A nanobody against a Mageeibacillus indolicus glyoxalase family protein

The target is a glyoxalase/bleomycin resistance/dioxygenase family protein from Mageeibacillus indolicus: MNMKPIVLDAIVLDSPDVRLLTEFYARLLSWKIDFINDETCGRVSSPNGGCKILIQLNKIYERPIWPEQKQSQQQQAHLDFELQNQEEMKIAIQHALGCGATMAKEQFGYNKSKQAYSWVTLIDPVGHPFCFVIW

The starting nanobody, numbered sequentially along its chain, is: QVQLQESGGGLVQAGGSLRLSCAASGSISGIFFTGWYRQAPGKEREFVAAILDDGITFYADSVKGRFTISRDNAKNTVYLQMNSLKPEDTAVYYCAVFILTGDFYDYWGQGTQVTVSS

Predicted starting complex, target first:
Amino acid sequence: MNMKPIVLDAIVLDSPDVRLLTEFYARLLSWKIDFINDETCGRVSSPNGGCKILIQLNKIYERPIWPEQKQSQQQQAHLDFELQNQEEMKIAIQHALGCGATMAKEQFGYNKSKQAYSWVTLIDPVGHPFCFVIW
Amino acid sequence: QVQLQESGGGLVQAGGSLRLSCAASGSISGIFFTGWYRQAPGKEREFVAAILDDGITFYADSVKGRFTISRDNAKNTVYLQMNSLKPEDTAVYYCAVFILTGDFYDYWGQGTQVTVSS
């Protein structure tokens, strides 16, 4: 007996400020805000469908440290957003900074043989790392 | 290390124009883009305009059609031409350069005041 494939509906991110982070991802990705419910939960979704991003209030939030350090709050997962080429990458980085992201100081995605970045790591306004990637 | 010097701010009447300059010196290879940001009293710093290393420009919606960013590579200087100025453009304007040549580096100027009187 084979189960039907289960859909991954959403990934959930903690935030000390649900509206701030929900609005950030909506602007960053040009996605729709589905709701912000009593400032405890928010969701954004792509016009093209797929996995959603939920934002969940954490009143005792501790900002993650990246790259990882022992005995610090470490990120356990992050989001990769796929782009098509280096020109799109440059535009996306500038756009993300304008939305309130910061660049991670250390960057590990430079591909010397292509003389180009395969990924660049940024930090969202509450400290979650995320990447723009080109596969 | 990169040092940035903004200039060109001042007091101007609404409808007037100013041109800001951002001169870069030091280790300027690898600049990925240069941007202008502004901060009004009691507000968060906001994006104004940017020019990428390949010359592509980007503008905040509030300044499109009024402001033009440009670059003179011989002088290592980026300009912000601000036309049709409004009182809501009053702010301290900061130049920033962003370098991505392995690790990431950002460098900021001290800012130049722009005041638009009605």

All structures, and all verdicts on whether a swap strengthens, weakens or maintains binding, are computed rather than measured.

The first trial makes the swaps A50W and F58W in the binder, and computed binding stays about the same. Ala50 lies against target Gln94, whereas the larger Trp50 reaches target Leu97 and Gly98. Trp58 rests on Gln94 as phenylalanine did. Binder Phe33, Leu52 and Leu100 each lose some packing, which may offset any gain. The starting design remains the parent sequence, on which further swaps are made.

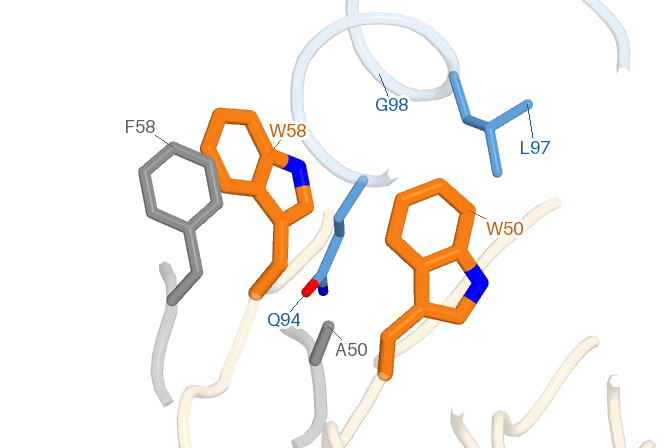
F58W and A50W are shown with old side chains in gray, new ones in orange, and target Gln94, Leu97 and Gly98 in blue. These views use one predicted model apiece and draw its polar contacts as dashes; only those that persist from model to model count as bonds in the text.

Trial 2 combines D53W, L100Y and Y105E, and ranks worse. In the parent sequence, Asp53 forms a salt bridge with target Lys90, and Leu100 nestles among target Met103, Gln107, Tyr117 and Val120. The variant cannot be placed reliably, so its contacts are unknown, but losing the charge pair or crowding the leucine's site could be responsible.

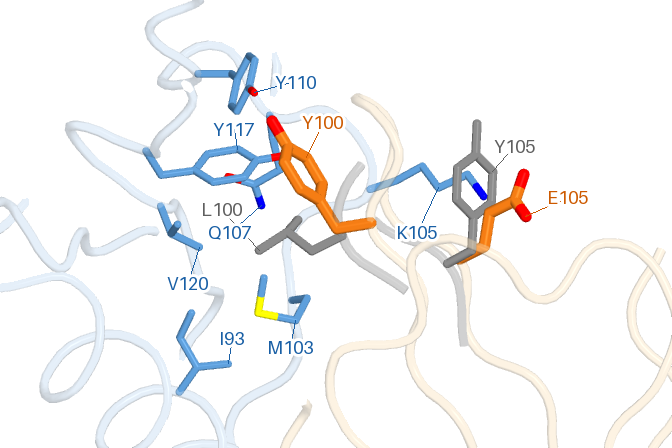
L100Y and Y105E are overlaid on the parent's pose beside target Ile93, Met103, Lys105, Gln107, Tyr110, Tyr117 and Val120.

In trial 3, D53A, D103E and Y105S are expected to hurt. Alanine cannot keep the salt bridge to target Lys90, and lengthening binder Asp103 may disturb its hydrogen bond to the backbone of target Gln107. Binder Tyr105 only grazes target Lys105. No dependable structure emerges to distinguish these effects.

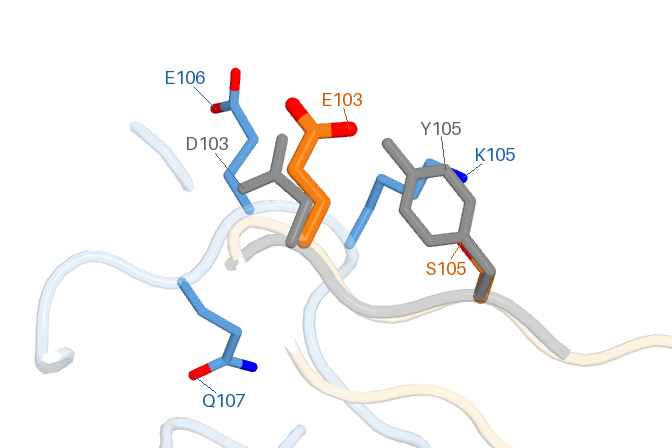
D103E and Y105S are overlaid on the parent's pose near target Lys105, Glu106 and Gln107.

Trial 4 pairs F33W with Y105K, and the predicted effect is negative. Binder Phe33, in CDR1, sits against Gln94 and Leu97 on a target helix. Tryptophan may be too bulky there, or the new lysine may be repelled by target Lys105, though the variant's placement is uncertain.

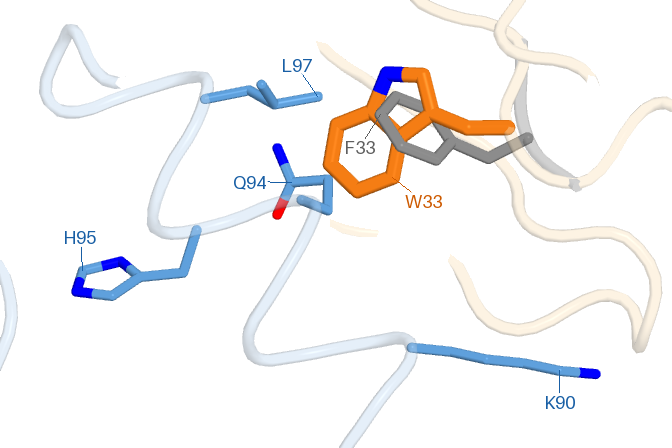
F33W is overlaid on the parent's pose with target Lys90, Gln94, His95 and Leu97.

With D53E and I56K in trial 5, computed binding goes down. Glutamate keeps the charge that pairs with target Lys90 but holds it farther out, while lysine replaces a CDR2 isoleucine that only brushes target Glu87. The charges look complementary, and without a trustworthy model the contacts do not explain the loss.

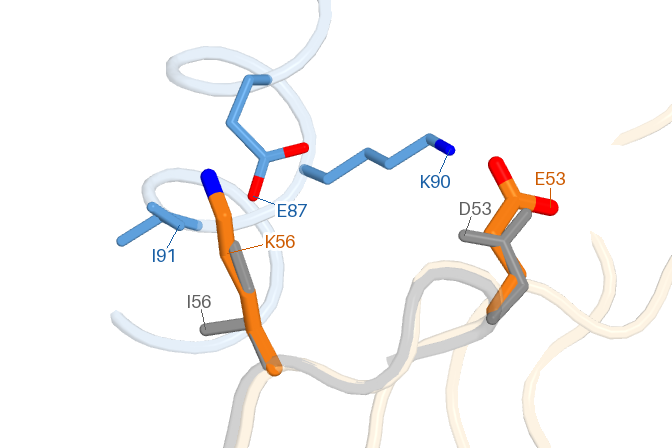
D53E and I56K are overlaid on the parent's pose near target Glu87, Lys90 and Ile91.

Trial 6 introduces F32Y, L52F and D103E, which together are expected to enhance affinity greatly. Tyr32 keeps the old packing against target Lys90 and Ile93, and Phe52 leans on Lys90, where leucine met both Lys90 and Gln94. Glu103 trades a hydrogen bond to the target backbone for a seemingly unfavorable place near target Glu106.

The benefit may come from neighboring residues. Binder Asp54 leaves the like charge of target Glu87 for a salt bridge with Lys90, and binder Phe58 now touches that lysine too. Binder Gly102 gains a backbone-to-backbone hydrogen bond with target Gln107, although some packing on target Leu97 and Met103 is lost. No swap can be credited alone, and all three enter the parent sequence.

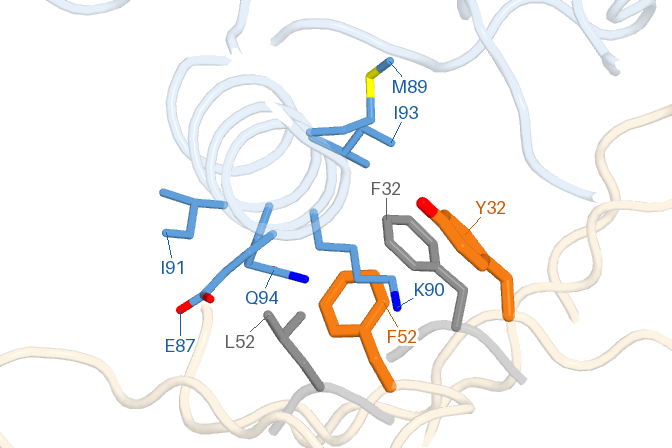
F32Y and L52F are shown with target Glu87, Met89, Lys90, Ile91, Ile93 and Gln94.

Trial 7, with F52Y, F58Y and G102H, ranks worse. Tyr52 adds hydrogen bonds to target Gln94 and the backbone of Lys90, and Tyr58 keeps target Ile91 while exchanging Lys90 for Gln94. His102 retains glycine's backbone bond to target Gln107 but loses the one to Tyr117, which bonds to binder residues 100 and 101 instead. The new hydrogen bonds may not repay the cost of taking polar groups out of water.

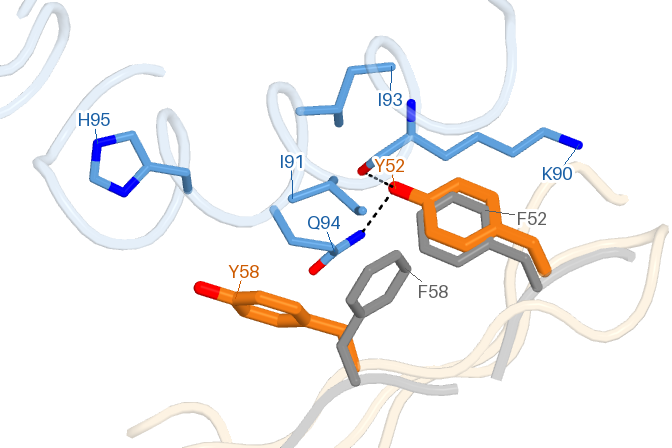
F58Y and F52Y appear beside target Lys90, Ile91, Ile93, Gln94 and His95.

The CDR3 swaps I99V, L100I and E103D in trial 8 are expected to reduce affinity sharply. Binder Ile99 has no lasting contact with the target, whereas Leu100 lies against target Gln107 and Tyr117. Isoleucine branches closer to the backbone and may fit there poorly, but no reliable complex is available to confirm this.

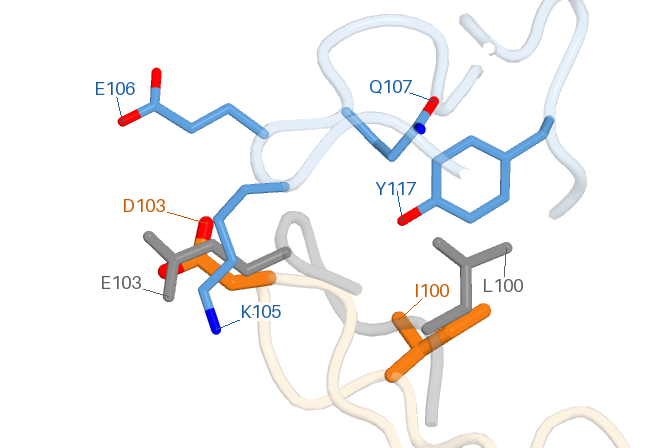
L100I and E103D are overlaid on the parent's pose with target Lys105, Glu106, Gln107 and Tyr117.

Trial 9 makes D54Q and T101V, and computed binding falls steeply. The variant has no well-defined placement. Binder Thr101 scarcely meets target Tyr117, so the likelier cause is that neutral glutamine cannot sustain the salt bridge from Asp54 to target Lys90.

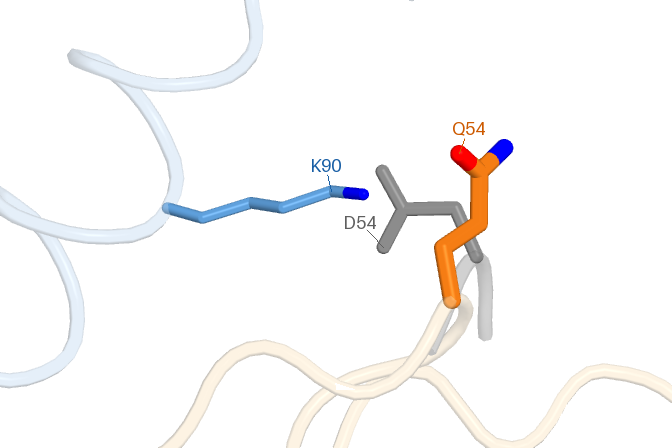
D54Q is shown with target Lys90.

For F52G and F104W in trial 10, the predicted effect is strongly negative. Glycine removes the ring that rests on target Lys90. Tryptophan enlarges binder Phe104, which contacts target Met103 and shares a backbone hydrogen bond with Lys105. Either change could spoil the fit, and the new arrangement is unresolved.

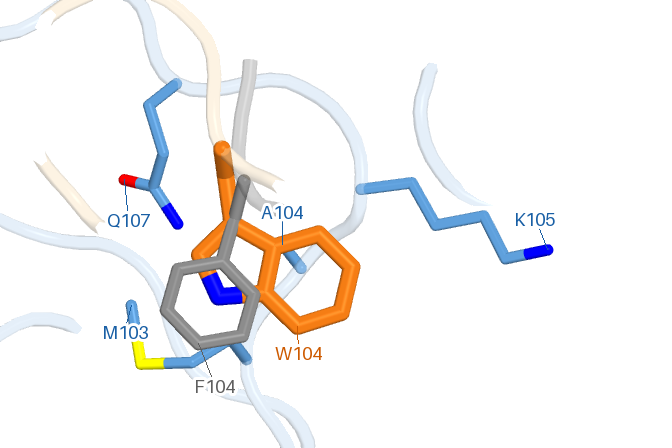
F104W appears with target Met103, Ala104, Lys105 and Gln107.

Trial 11 joins L100I to E103Y and ranks far worse. Tyrosine removes a negative charge from near target Glu106, yet no convincing complex results. As in trial 8, suspicion falls on reshaping binder Leu100 against target Gln107 and Tyr117, although position 103 changes both times.

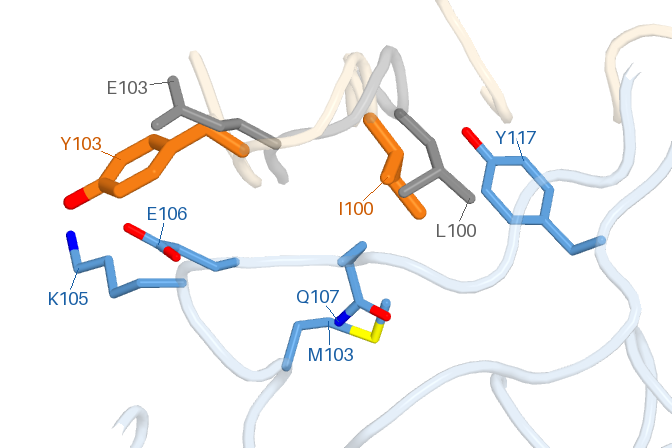
L100I and E103Y are shown with target Met103, Lys105, Glu106, Gln107 and Tyr117.

In trial 12, A50N, D54W and F58W are expected to hurt badly. Binder Ala50 makes only glancing contact with target Gln94, while Asp54 pairs with target Lys90 and Phe58 covers Lys90 and Ile91. The new contacts are uncertain, but the loss of the Asp54 charge, shared with trial 9, is a plausible cause.

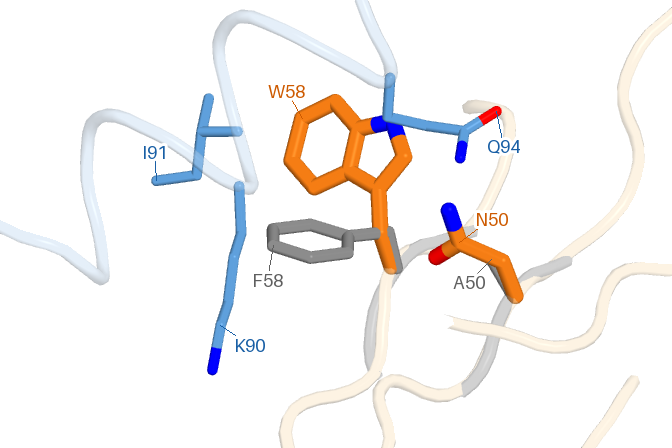
F58W and A50N are overlaid on the parent's pose beside target Lys90, Ile91 and Gln94.

Trial 13 tries A50Y with F52D, and computed binding drops a long way. The binder shifts, with Tyr50 lying against target Gln94 and Leu97, and binder Tyr32 leaving target Lys90 and Ile93. Asp52 hydrogen-bonds to Gln94 but gives up the ring's packing on Lys90 and approaches target Glu87. Repulsion between these acids may outweigh the new contacts.

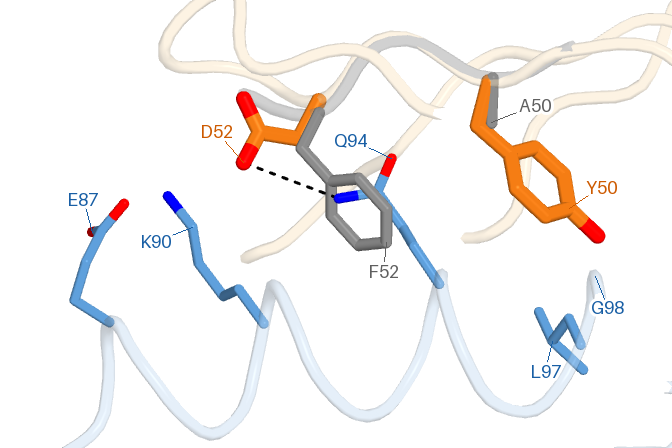
F52D and A50Y are shown with target Glu87, Lys90, Gln94, Leu97 and Gly98, the old binder overlaid on the new pose.

L100V and E103Q, in trial 14, rank far worse. Glutamine removes the like charge near target Glu106 with little change of shape, while valine shortens the side chain that reaches target Gln107 and Tyr117. Lost packing seems the likelier explanation, though the variant cannot be positioned with confidence.

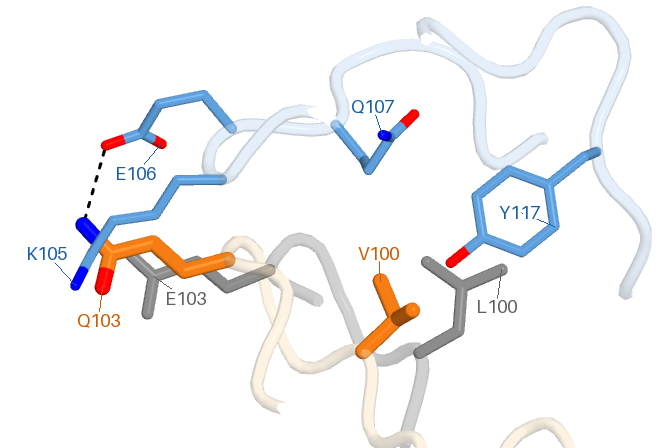
L100V and E103Q appear with target Lys105, Glu106, Gln107 and Tyr117.

Trial 15 brings F33L and G102K, with a strongly negative predicted effect. Binder Phe33 only skims the target helix in the parent sequence, but the backbone of Gly102 bonds to target Gln107 and Tyr117. A side chain may hinder that close approach, which would also fit trial 7, but there is no firm structure to check.

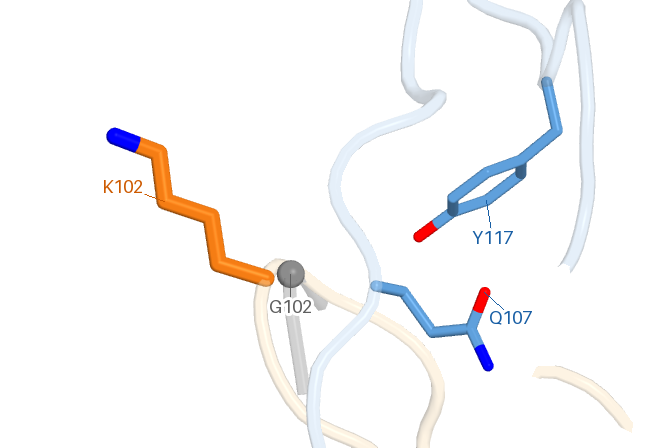
G102K is shown with target Gln107 and Tyr117.

In trial 16, L100W, E103D and F104Y are expected to reduce affinity greatly. They shorten the acid near target Glu106 and enlarge the CDR3 side chains that meet target Tyr117 and Met103. This surface may have little room for extra bulk, although the variant's geometry remains undetermined.

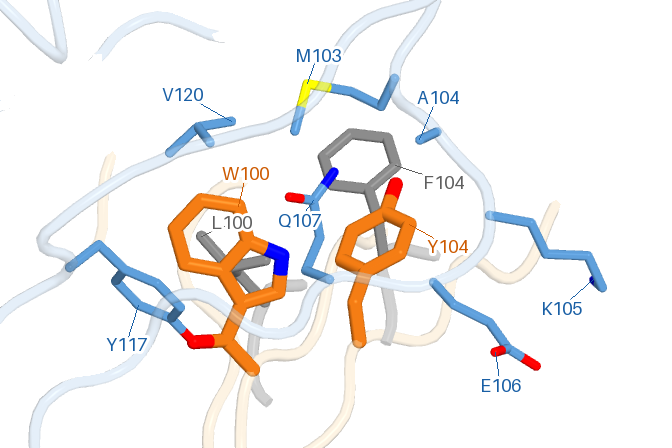
L100W and F104Y appear with target Met103, Ala104, Lys105, Glu106, Gln107, Tyr117 and Val120.

Trial 17 tries A50N with F52S, and computed binding goes up markedly. Where alanine hardly reached target Gln94, Asn50 lies against it and hydrogen-bonds to both its side chain and its backbone, as suits an amide that can donate and accept. Ser52 keeps only faint contact with target Lys90 and Gln94. The binder shifts, bringing Phe33 onto target Lys90 and Ile93 and moving framework Phe47 from target Gln94 to Gly98, while binder Tyr32 loses Ile93.

The small serine may make room for this arrangement. A50N also appeared in trial 12, so it is no guarantee of improvement, and neither swap is tested alone. Both join the parent sequence.

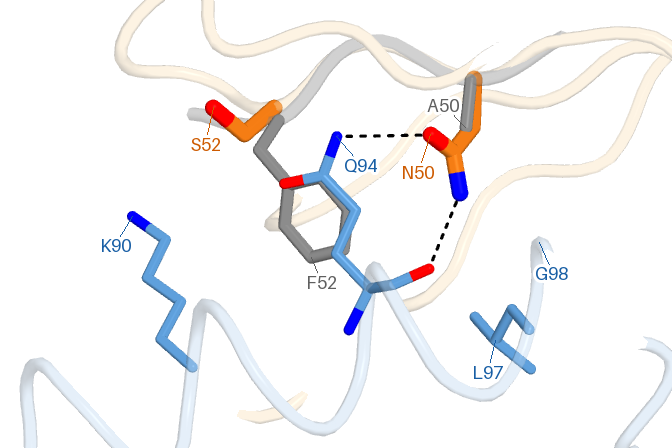
A50N and F52S are shown with target Lys90, Gln94, Leu97 and Gly98, the old binder overlaid on the new pose.

Trial 18 combines I56L and F104G, and ranks far worse. Leu56 preserves isoleucine's packing on target Ile91 and its backbone hydrogen bond to target Gln94. Gly104, however, loses the ring's contacts with target Met103 and Lys105, making it the more probable cause.

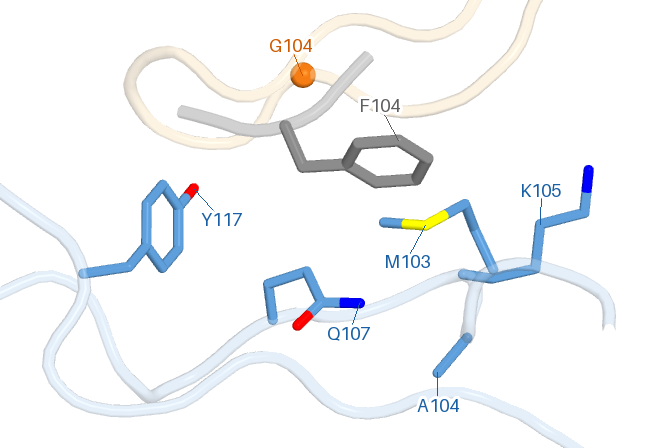
F104G appears with target Met103, Ala104, Lys105, Gln107 and Tyr117.

The best design is that of trial 17, carrying F32Y, A50N, L52S and D103E relative to the start. It ranks far better than the starting nanobody, and its interface is predicted with confidence.

Its sequence is: QVQLQESGGGLVQAGGSLRLSCAASGSISGIYFTGWYRQAPGKEREFVANISDDGITFYADSVKGRFTISRDNAKNTVYLQMNSLKPEDTAVYYCAVFILTGEFYDYWGQGTQVTVSS

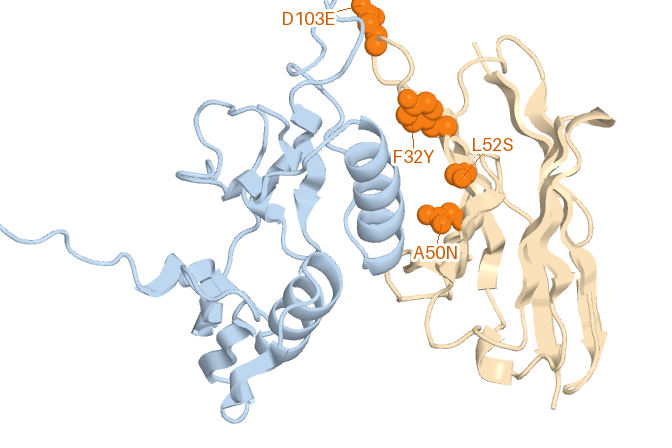
The final complex is shown with the target in pale blue, the binder in pale orange, and side chains that differ from the start as orange spheres.

The predictions favor a binder that holds two areas of this target. Along the helix from target Lys90 to Gly98, they favor aspartates at binder positions 53 and 54 to pair with Lys90, and an asparagine at 50 to bond with Gln94, accompanied by serine at 52. Binder Phe33, Phe47, Ile56, Phe58 and Phe98 supply the surrounding nonpolar packing. At target Met103, Lys105, Tyr117 and Val120, they favor a CDR3 with Leu100 and Phe104 for packing and Gly102 for a backbone hydrogen bond.

The predictions argue against removing either aspartate, placing an acid at binder position 52 near target Glu87, reshaping binder Leu100 or Phe104, and giving Gly102 a side chain. Each caution rests on swaps made in combination, so the evidence is strongest where it recurs, as it does for Leu100.